Interviewer: The target is the bacterial protein archease: MKNYELLDHTADIGIIVYGETKEKAFESAAEAMFDLMCPLEKIQEKECFDIEVDGEDLESLLVTWLNELLYVFEVQKLLFRRFDVTLIGHNQLISHCYGERFDPKKHEITREIKAVTYNLLKIEQREDKWMIQVVFDI

The starting nanobody, numbered sequentially like the target, is: QVQLQESGGGLVQAGGSLRLSCAVSGILVRNNYVYWYRQAPGKQRELVAIITPSGRLFYADSAKGRFTISRDNTKNTVYLQMDNLKPEDTAVYYCNAHVGLNNYWGQGTQVTVSS

A model of the two together, with the target as the first chain:
Amino acid sequence: MKNYELLDHTADIGIIVYGETKEKAFESAAEAMFDLMCPLEKIQEKECFDIEVDGEDLESLLVTWLNELLYVFEVQKLLFRRFDVTLIGHNQLISHCYGERFDPKKHEITREIKAVTYNLLKIEQREDKWMIQVVFDI
Amino acid sequence: QVQLQESGGGLVQAGGSLRLSCAVSGILVRNNYVYWYRQAPGKQRELVAIITPSGRLFYADSAKGRFTISRDNTKNTVYLQMDNLKPEDTAVYYCNAHVGLNNYWGQGTQVTVSS
């Protein structure tokens, strides 16, 4: 069902996600962020938008990337449902993001996410998986 | 129709070099992301290198410092220069182009590095 856990007791929304690689964990975080705004099953993959971001570390790459996705949704009216993070390097991330143009007759936005924050941010490698904890400002 | 054809593989001793080519038709390499992947027997296909439309270059950790991706826009060809080859580089090497919603692969070229 849902591939993320919600954090409790905040005015903002926090999530925890996992992935077998850091790329997969990043993909899971983006999927969770968009699912919180609009159920992913209602979003079709009709368009692909390519996103490259720069950052100083994994934390800044994640926050910058997720905020860029929100900006694209806000400006280009693209709702994303699937994310292919093809490379996370030391200072860079390349992704291909799939979705469709927002249609108010088809898509109901149940939450607005204003920004992705550094608050309570964790990116941890464990035995055979990665864990990401991230908080969204609503 | 988009087609990709790899060449330049073969048998080489450890420490040696090979240059792989990916000849592309149906799209312009200068306008598209082009990737090199490799797959060793019994392993999952893994990314090696990327060249972007803007000409930025990206490398997997296993390739950094030894491999160089480049392109020749007049020949519509992407290259992978592989130096200081090691037995663990033995794999089938594939080029790949991602165009809109479609994903195009070449047939692959075998690279075998002997110790």
């Amino acid at each position: 069902m849902k591939n993320y856990e919600l954090l409790d007791h905040t005015a903002d929304i926090g999530i925890i996600v996992y992935g077998e690689t850091k790329e997969k964990a990043f993909e899971s975080a983006a999927e969770a962020m968009f699912d919180l705004m609009c159920p992913l099953e209602k979003i079709q993959e009709k368009e692909c938008f390519d996103i490259e971001v720069d950052g100083e570390d994994l934390e800044s790459l994640l926050v910058t990337w997720l905020n860029e996705l929100l900006y694209v949704f806000e400006v280009q009216k693209l709702l994303f449902r699937r994310f292919d993070v093809t490379l996370i390097g030391h200072n860079q991330l390349i992704s291909h993001c799939y979705g469709e143009r927002f249609d108010p007759k088809k898509h109901e936005i149940t939450r607005e996410i204003k920004a992705v924050t550094y608050n309570l941010l964790k990116i941890e490698q464990r035995e055979d998986k990665w864990m990401i904890q991230v908080v969204f400002d609503i | 129709q988009v087609q990709l054809q790899e060449s330049g593989g073969g048998l080489v001793q450890a420490g040696g070099s090979l240059r792989l080519s990916c000849a592309v038709s149906g799209i312009l390499v200068r306008n598209n992301y082009v990737y090199w992947y490799r797959q060793a027997p019994g392993k999952q296909r893994e990314l090696v290198a990327i060249i972007t439309p803007s000409g930025r270059l990206f490398y997997a950790d296993s390739a950094k410092g030894r491999f160089t991706i480049s392109r020749d826009n007049t020949k519509n060809t992407v290259y992978l220069q592989m130096d200081n080859l090691k037995p663990e580089d033995t794999a089938v090497y594939y080029c790949n182009a991602h165009v809109g919603l479609n994903n195009y692969w070449g047939q692959g070229t075998q690279v075998t590095v002997s110790s």

Designer: All structures and binding effects here are computed, not measured.

Interviewer: The first step changes G to L at position 100, in the binder's CDR3. What happens?

Designer: Predicted affinity decreases. The glycine only grazes the target's C48 and Y98, and with leucine the complex has no reliable predicted arrangement. The loop may need glycine's flexibility, or lack room for a side chain.

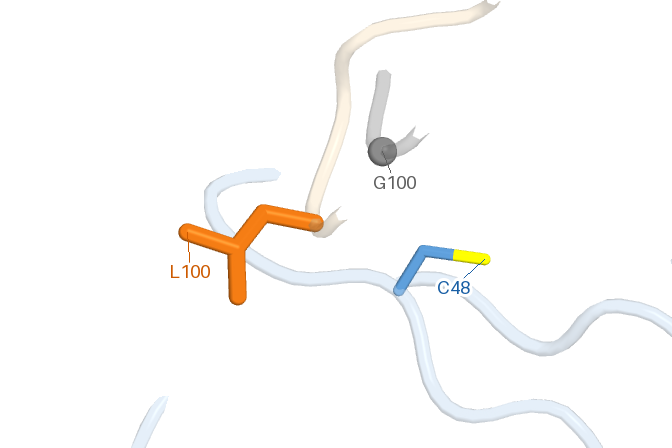
G to L at binder position 100 near target C48, with the old side chain gray, the new one orange and target residues blue. These views use one predicted model apiece and draw its polar contacts as dashes; the description keeps to bonds found in a majority of the models.

Interviewer: What about Y to G at position 33, in CDR1?

Designer: It ranks lower than the starting design. The tyrosine lies against the target's D50, I94 and H96 and hydrogen-bonds to its E52. Glycine offers neither ring nor hydroxyl, and the binder's placement becomes uncertain.

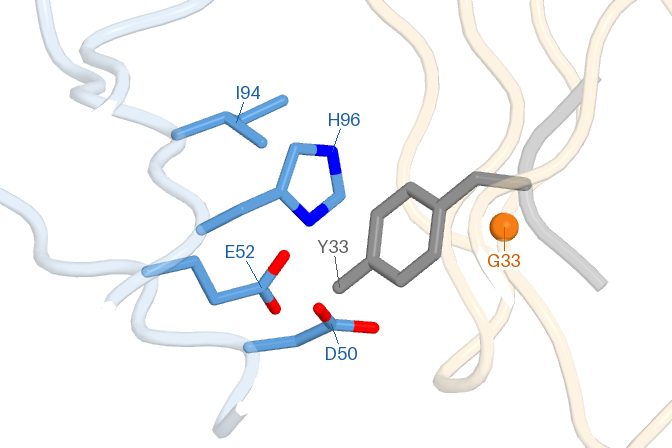
Y to G at binder position 33, with target D50, E52, I94 and H96.

Interviewer: And F to S at position 58, in CDR2?

Designer: Computed binding goes up sharply, making this the running best. Phenylalanine rests on the target's L87, Q92 and I94, whereas serine hydrogen-bonds to Q92. Elsewhere, binder Y35 gains a hydrogen bond to target T86, and binder L101 meets target C48. Removing a bulky ring may let the surrounding interface settle.

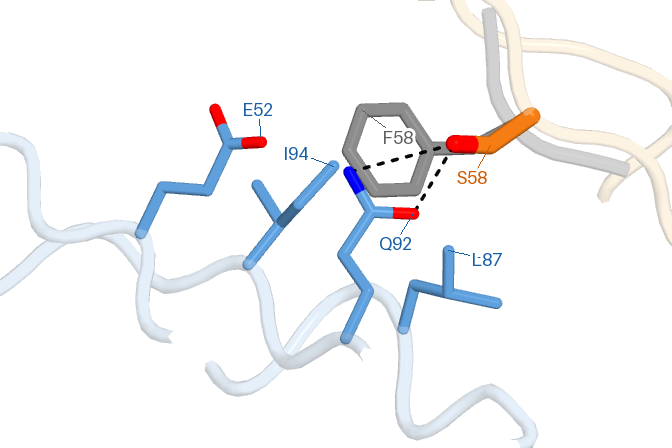
F to S at binder position 58, with target E52, L87, Q92 and I94.

Interviewer: With S58 in place, how does Y to R at position 33 fare?

Designer: It is predicted to be strongly deleterious. The ring's packing against target D50, I94 and H96 gives way to a complex that cannot be modelled with confidence. Arginine might seem suited to the nearby acidic residues, but its flexible chain probably cannot replace a flat ring.

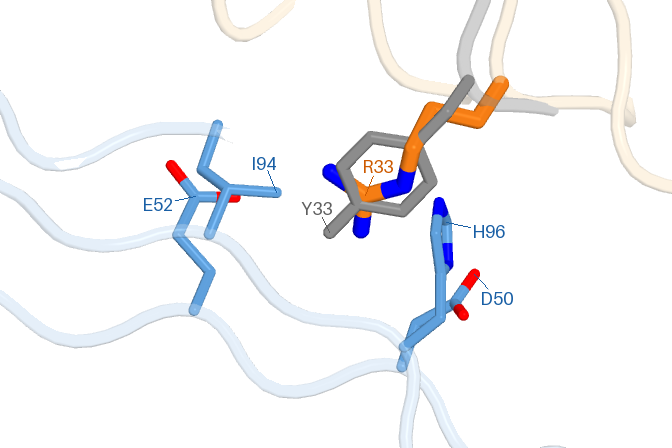
Y to R at binder position 33, with target D50, E52, I94 and H96.

Interviewer: What does T to H at position 52 do, in CDR2?

Designer: Predicted affinity decreases steeply. The binder's threonine just brushes the target's E52 and I94, and histidine leaves no dependable binding geometry. A lightly contacting residue may still occupy a space too tight for a ring.

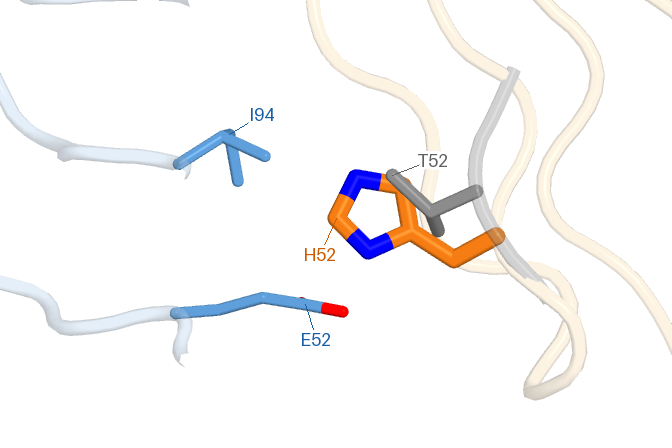
T to H at binder position 52, with target E52 and I94.

Interviewer: Suppose the change is Y to S at position 33?

Designer: That ranks far below the running best, and no clear docking emerges. Serine has a hydroxyl too, but is presumably too short to cover the target's D50, I94 and H96 as tyrosine does.

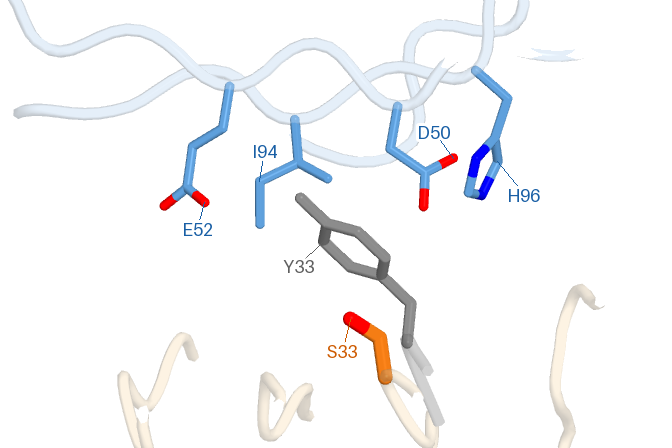
Y to S at binder position 33, with target D50, E52, I94 and H96.

Interviewer: How about T to E at position 52?

Designer: Computed binding goes down heavily. Threonine's light contact with target E52 and I94 is replaced by an unresolved arrangement. Glutamate would bring a negative charge near the target's own E52, though its length could matter as much, given the histidine result.

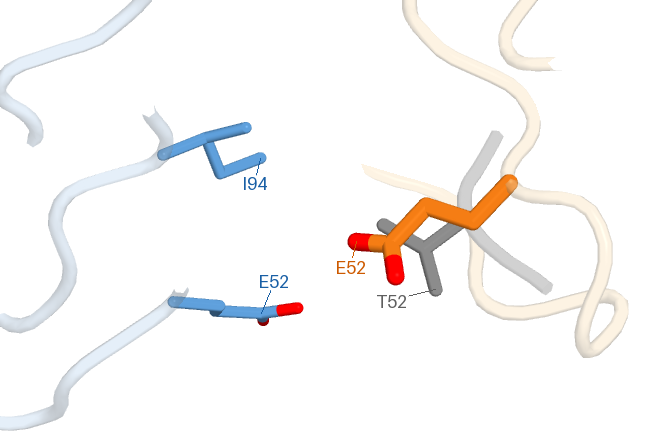
T to E at binder position 52, with target E52 and I94.

Interviewer: Next is S to N at position 54, also in CDR2. What is the result?

Designer: The change is predicted to be beneficial and joins S58 in the running best. Neither residue keeps a lasting contact with the target, so contacts don't explain the gain. Asparagine often suits turns and might favor this loop's shape.

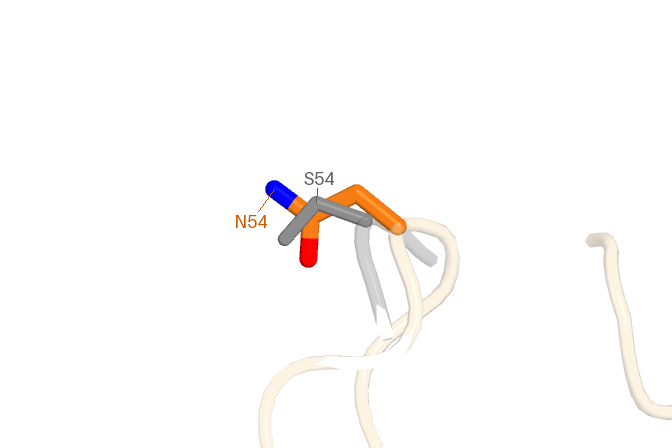
S to N at binder position 54, with no target residue close enough to draw.

Interviewer: What follows from S to L at position 58?

Designer: Predicted affinity increases, and L58 is carried forward with N54. Serine's hydrogen bond to target Q92 is exchanged for hydrophobic packing against target I88 and I94. The binder's L47 and I50 leave target L87 for T86 and I88, respectively. Binder R56 gains a salt bridge to target E52, while binder Y35 loses its hydrogen bond to T86. Leucine plausibly fills this patch without the rigid bulk of the original phenylalanine.

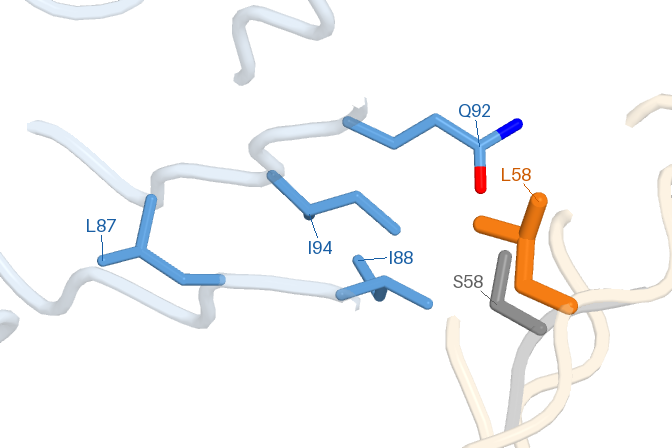
S to L at binder position 58, with target L87, I88, Q92 and I94.

Interviewer: On that design, what does Y to D at position 33 give?

Designer: A much lower ranking. Here tyrosine contacts the target's D50, E52, I94 and H96, with a hydrogen bond to E52. The aspartate variant finds no convincing placement, probably because it removes the ring and puts a negative charge beside two acidic residues.

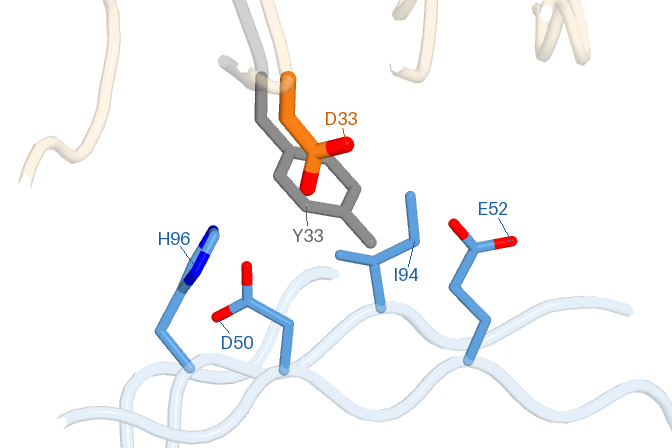
Y to D at binder position 33, with target D50, E52, I94 and H96.

Interviewer: And Y to F at position 33?

Designer: Computed binding goes down a long way. Phenylalanine still sits against target D50, I94 and H96, but loses E52, hydrogen bond included. The binder's I50 and L58 slip from target I88 to L87, which binder L47 also meets, and binder H98 loses target D84. Since only the hydroxyl is removed, its bond may help hold the wider interface in position.

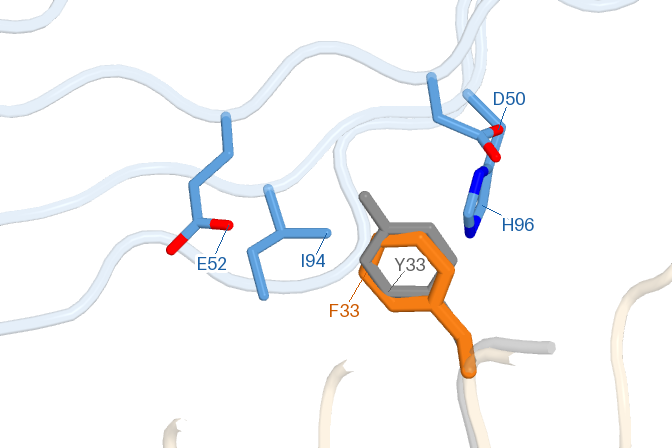
Y to F at binder position 33, with target D50, E52, I94 and H96.

Interviewer: What happens with T to I at position 52?

Designer: It is predicted to be highly deleterious. Threonine skims target E52 and I94, while isoleucine, though similarly branched, yields no trustworthy complex. All three replacements are larger and lack threonine's hydroxyl, so either its size or that group could be what matters.

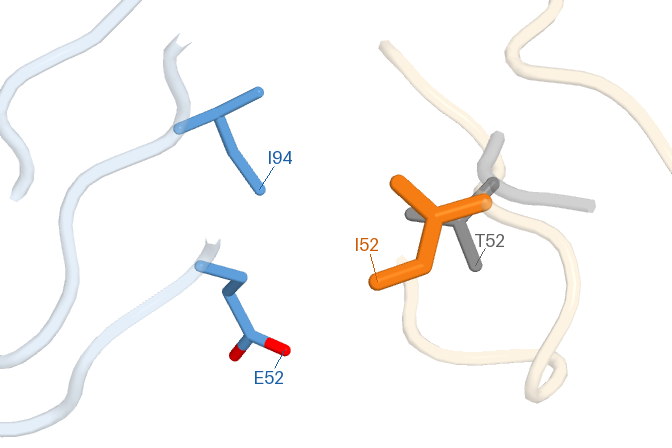
T to I at binder position 52, with target E52 and I94.

Interviewer: How does Y to S at position 35, in CDR1, compare?

Designer: It ranks much lower. Tyrosine leans on target T86 and hydrogen-bonds to target H96, whereas serine, apparently too short, holds no stable contact. Binder I50 and L58 again lose target I88, and binder H98 loses target D84. New contacts from binder L47 and L58 to target L87, and from L58 to target Q92, do not compensate.

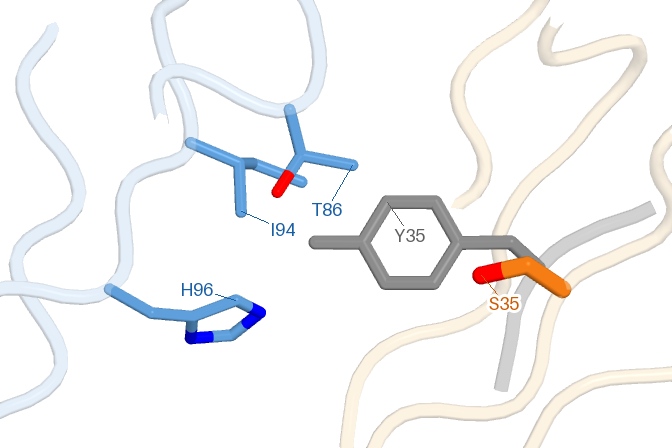
Y to S at binder position 35, with target T86, I94 and H96.

Interviewer: What about I to N at position 50, in CDR2?

Designer: Predicted affinity decreases greatly. The binder's isoleucine nestles against target I88 and I94, and with asparagine the docking is uncertain. A polar amide is likely a poor partner for those two hydrocarbon side chains.

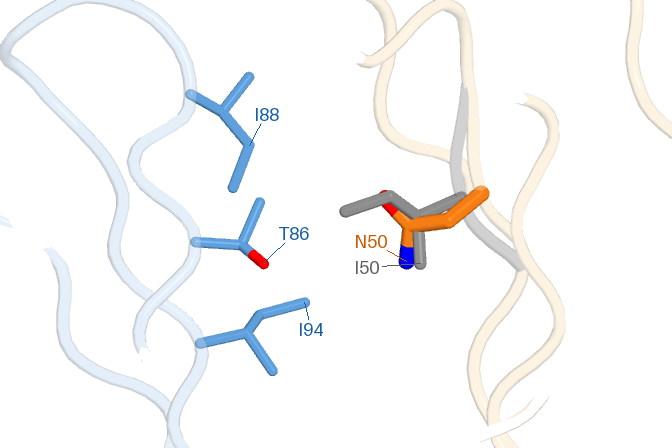
I to N at binder position 50, laid onto the earlier design's pose, with target T86, I88 and I94.

Interviewer: And L to S at position 101, in CDR3?

Designer: Computed binding goes down substantially. Leucine spans the target's E45, K46, E47 and Y98, but serine keeps only Y98. Binder Y35 and L47 also lose their packing on target T86, and binder H98 loses target D84. Charged side chains have nonpolar stems, and leucine's reach across this stretch may anchor the loop.

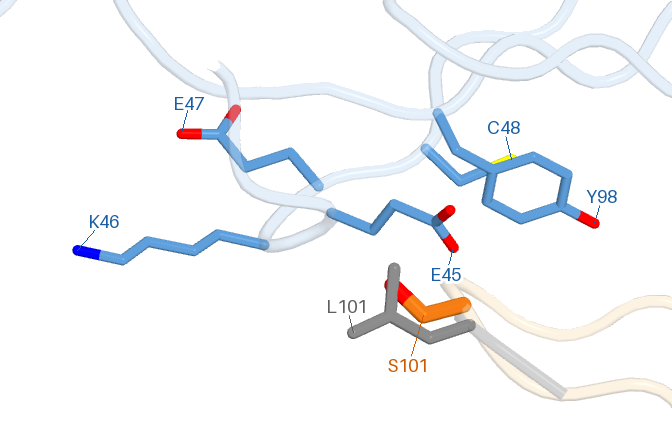
L to S at binder position 101, with target E45, K46, E47, C48 and Y98.

Interviewer: What does P to T at position 53 do, in CDR2?

Designer: The variant ranks far lower and has no well-defined placement on the target. The proline makes no persistent target contact, so contacts offer no explanation. Its ring restricts the backbone and may hold CDR2 in shape.

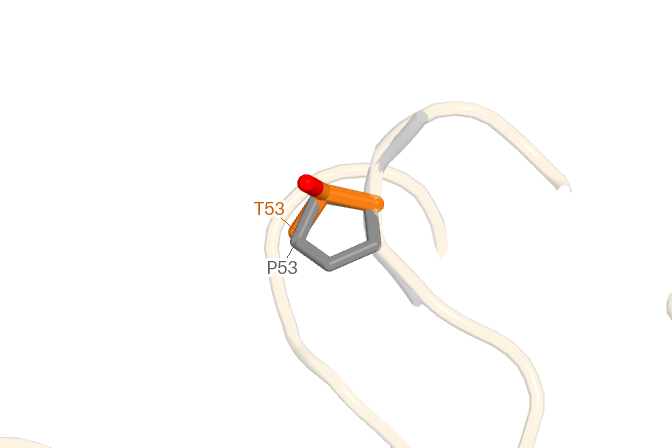
P to T at binder position 53, laid onto the earlier design's pose, with no target residue close enough to draw.

Interviewer: How about R to I at position 30, in CDR1?

Designer: It is predicted to be roughly neutral, and the running best keeps its arginine. Neither side chain engages the target consistently, which may be why such different chemistry is tolerated.

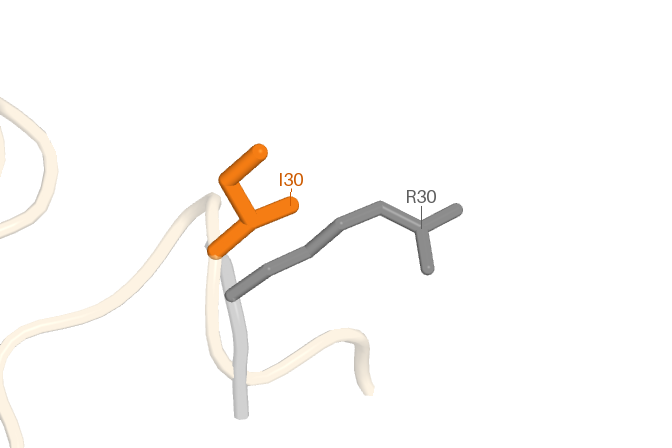
R to I at binder position 30, with no target residue close enough to draw.

Interviewer: And Y to A at position 59, in CDR2?

Designer: Predicted affinity decreases by a large margin. Tyrosine only skims target I88, and alanine skims L87 instead. The binder's I50 and L58 also move from I88 to L87, joined there by binder L47, and binder H98 loses target D84. The tyrosine may support its neighbors more than it grips the target.

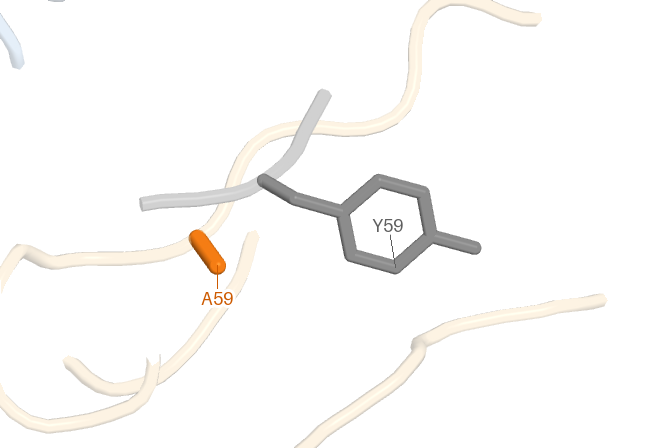
Y to A at binder position 59, with no target residue close enough to draw.

Interviewer: Which design comes out best overall?

Designer: The one with S to N at position 54 and F to L, by way of serine, at position 58. It ranks far above the start, with a confidently predicted interface: QVQLQESGGGLVQAGGSLRLSCAVSGILVRNNYVYWYRQAPGKQRELVAIITPNGRLLYADSAKGRFTISRDNTKNTVYLQMDNLKPEDTAVYYCNAHVGLNNYWGQGTQVTVSS

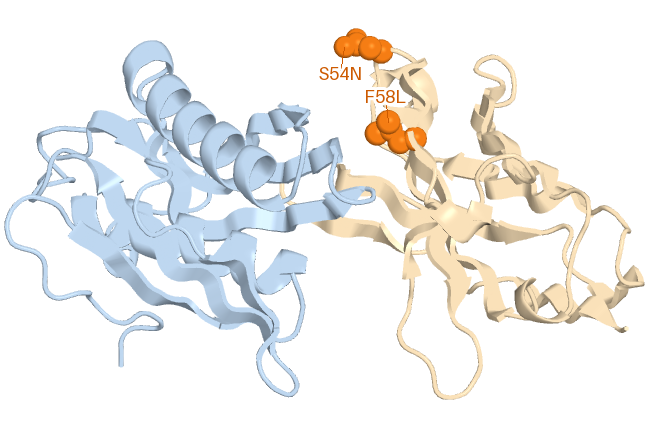
The whole final complex, with the target pale blue, the binder pale orange and side chains that differ from the start as orange spheres.

Interviewer: What does this target want from a binder?

Designer: The predictions favor a mix of hydrophobic packing and well-placed hydrogen bonds across its strands. Binder Y33 covers target D50, I94 and H96 and bonds to E52, while binder Y35 rests on target T86 and bonds to H96. Aliphatic side chains suit binder positions 50 and 58, facing target I88 and I94, and position 101, along target E45 to E47 and Y98.

Binder R56 forms salt bridges with target E52 and D54, binder H98 meets target D84 and H96, and binder L47 meets target T86, though no step changes these three.

Around these contacts, the predictions favor keeping the binder's T52, P53, N54, Y59 and G100. They argue against losing the ring or hydroxyl at 33, shrinking 35, 59 or 101, putting a polar residue at 50, and adding bulk at 52 or 100. At 58, leucine is favored over serine, and serine over phenylalanine.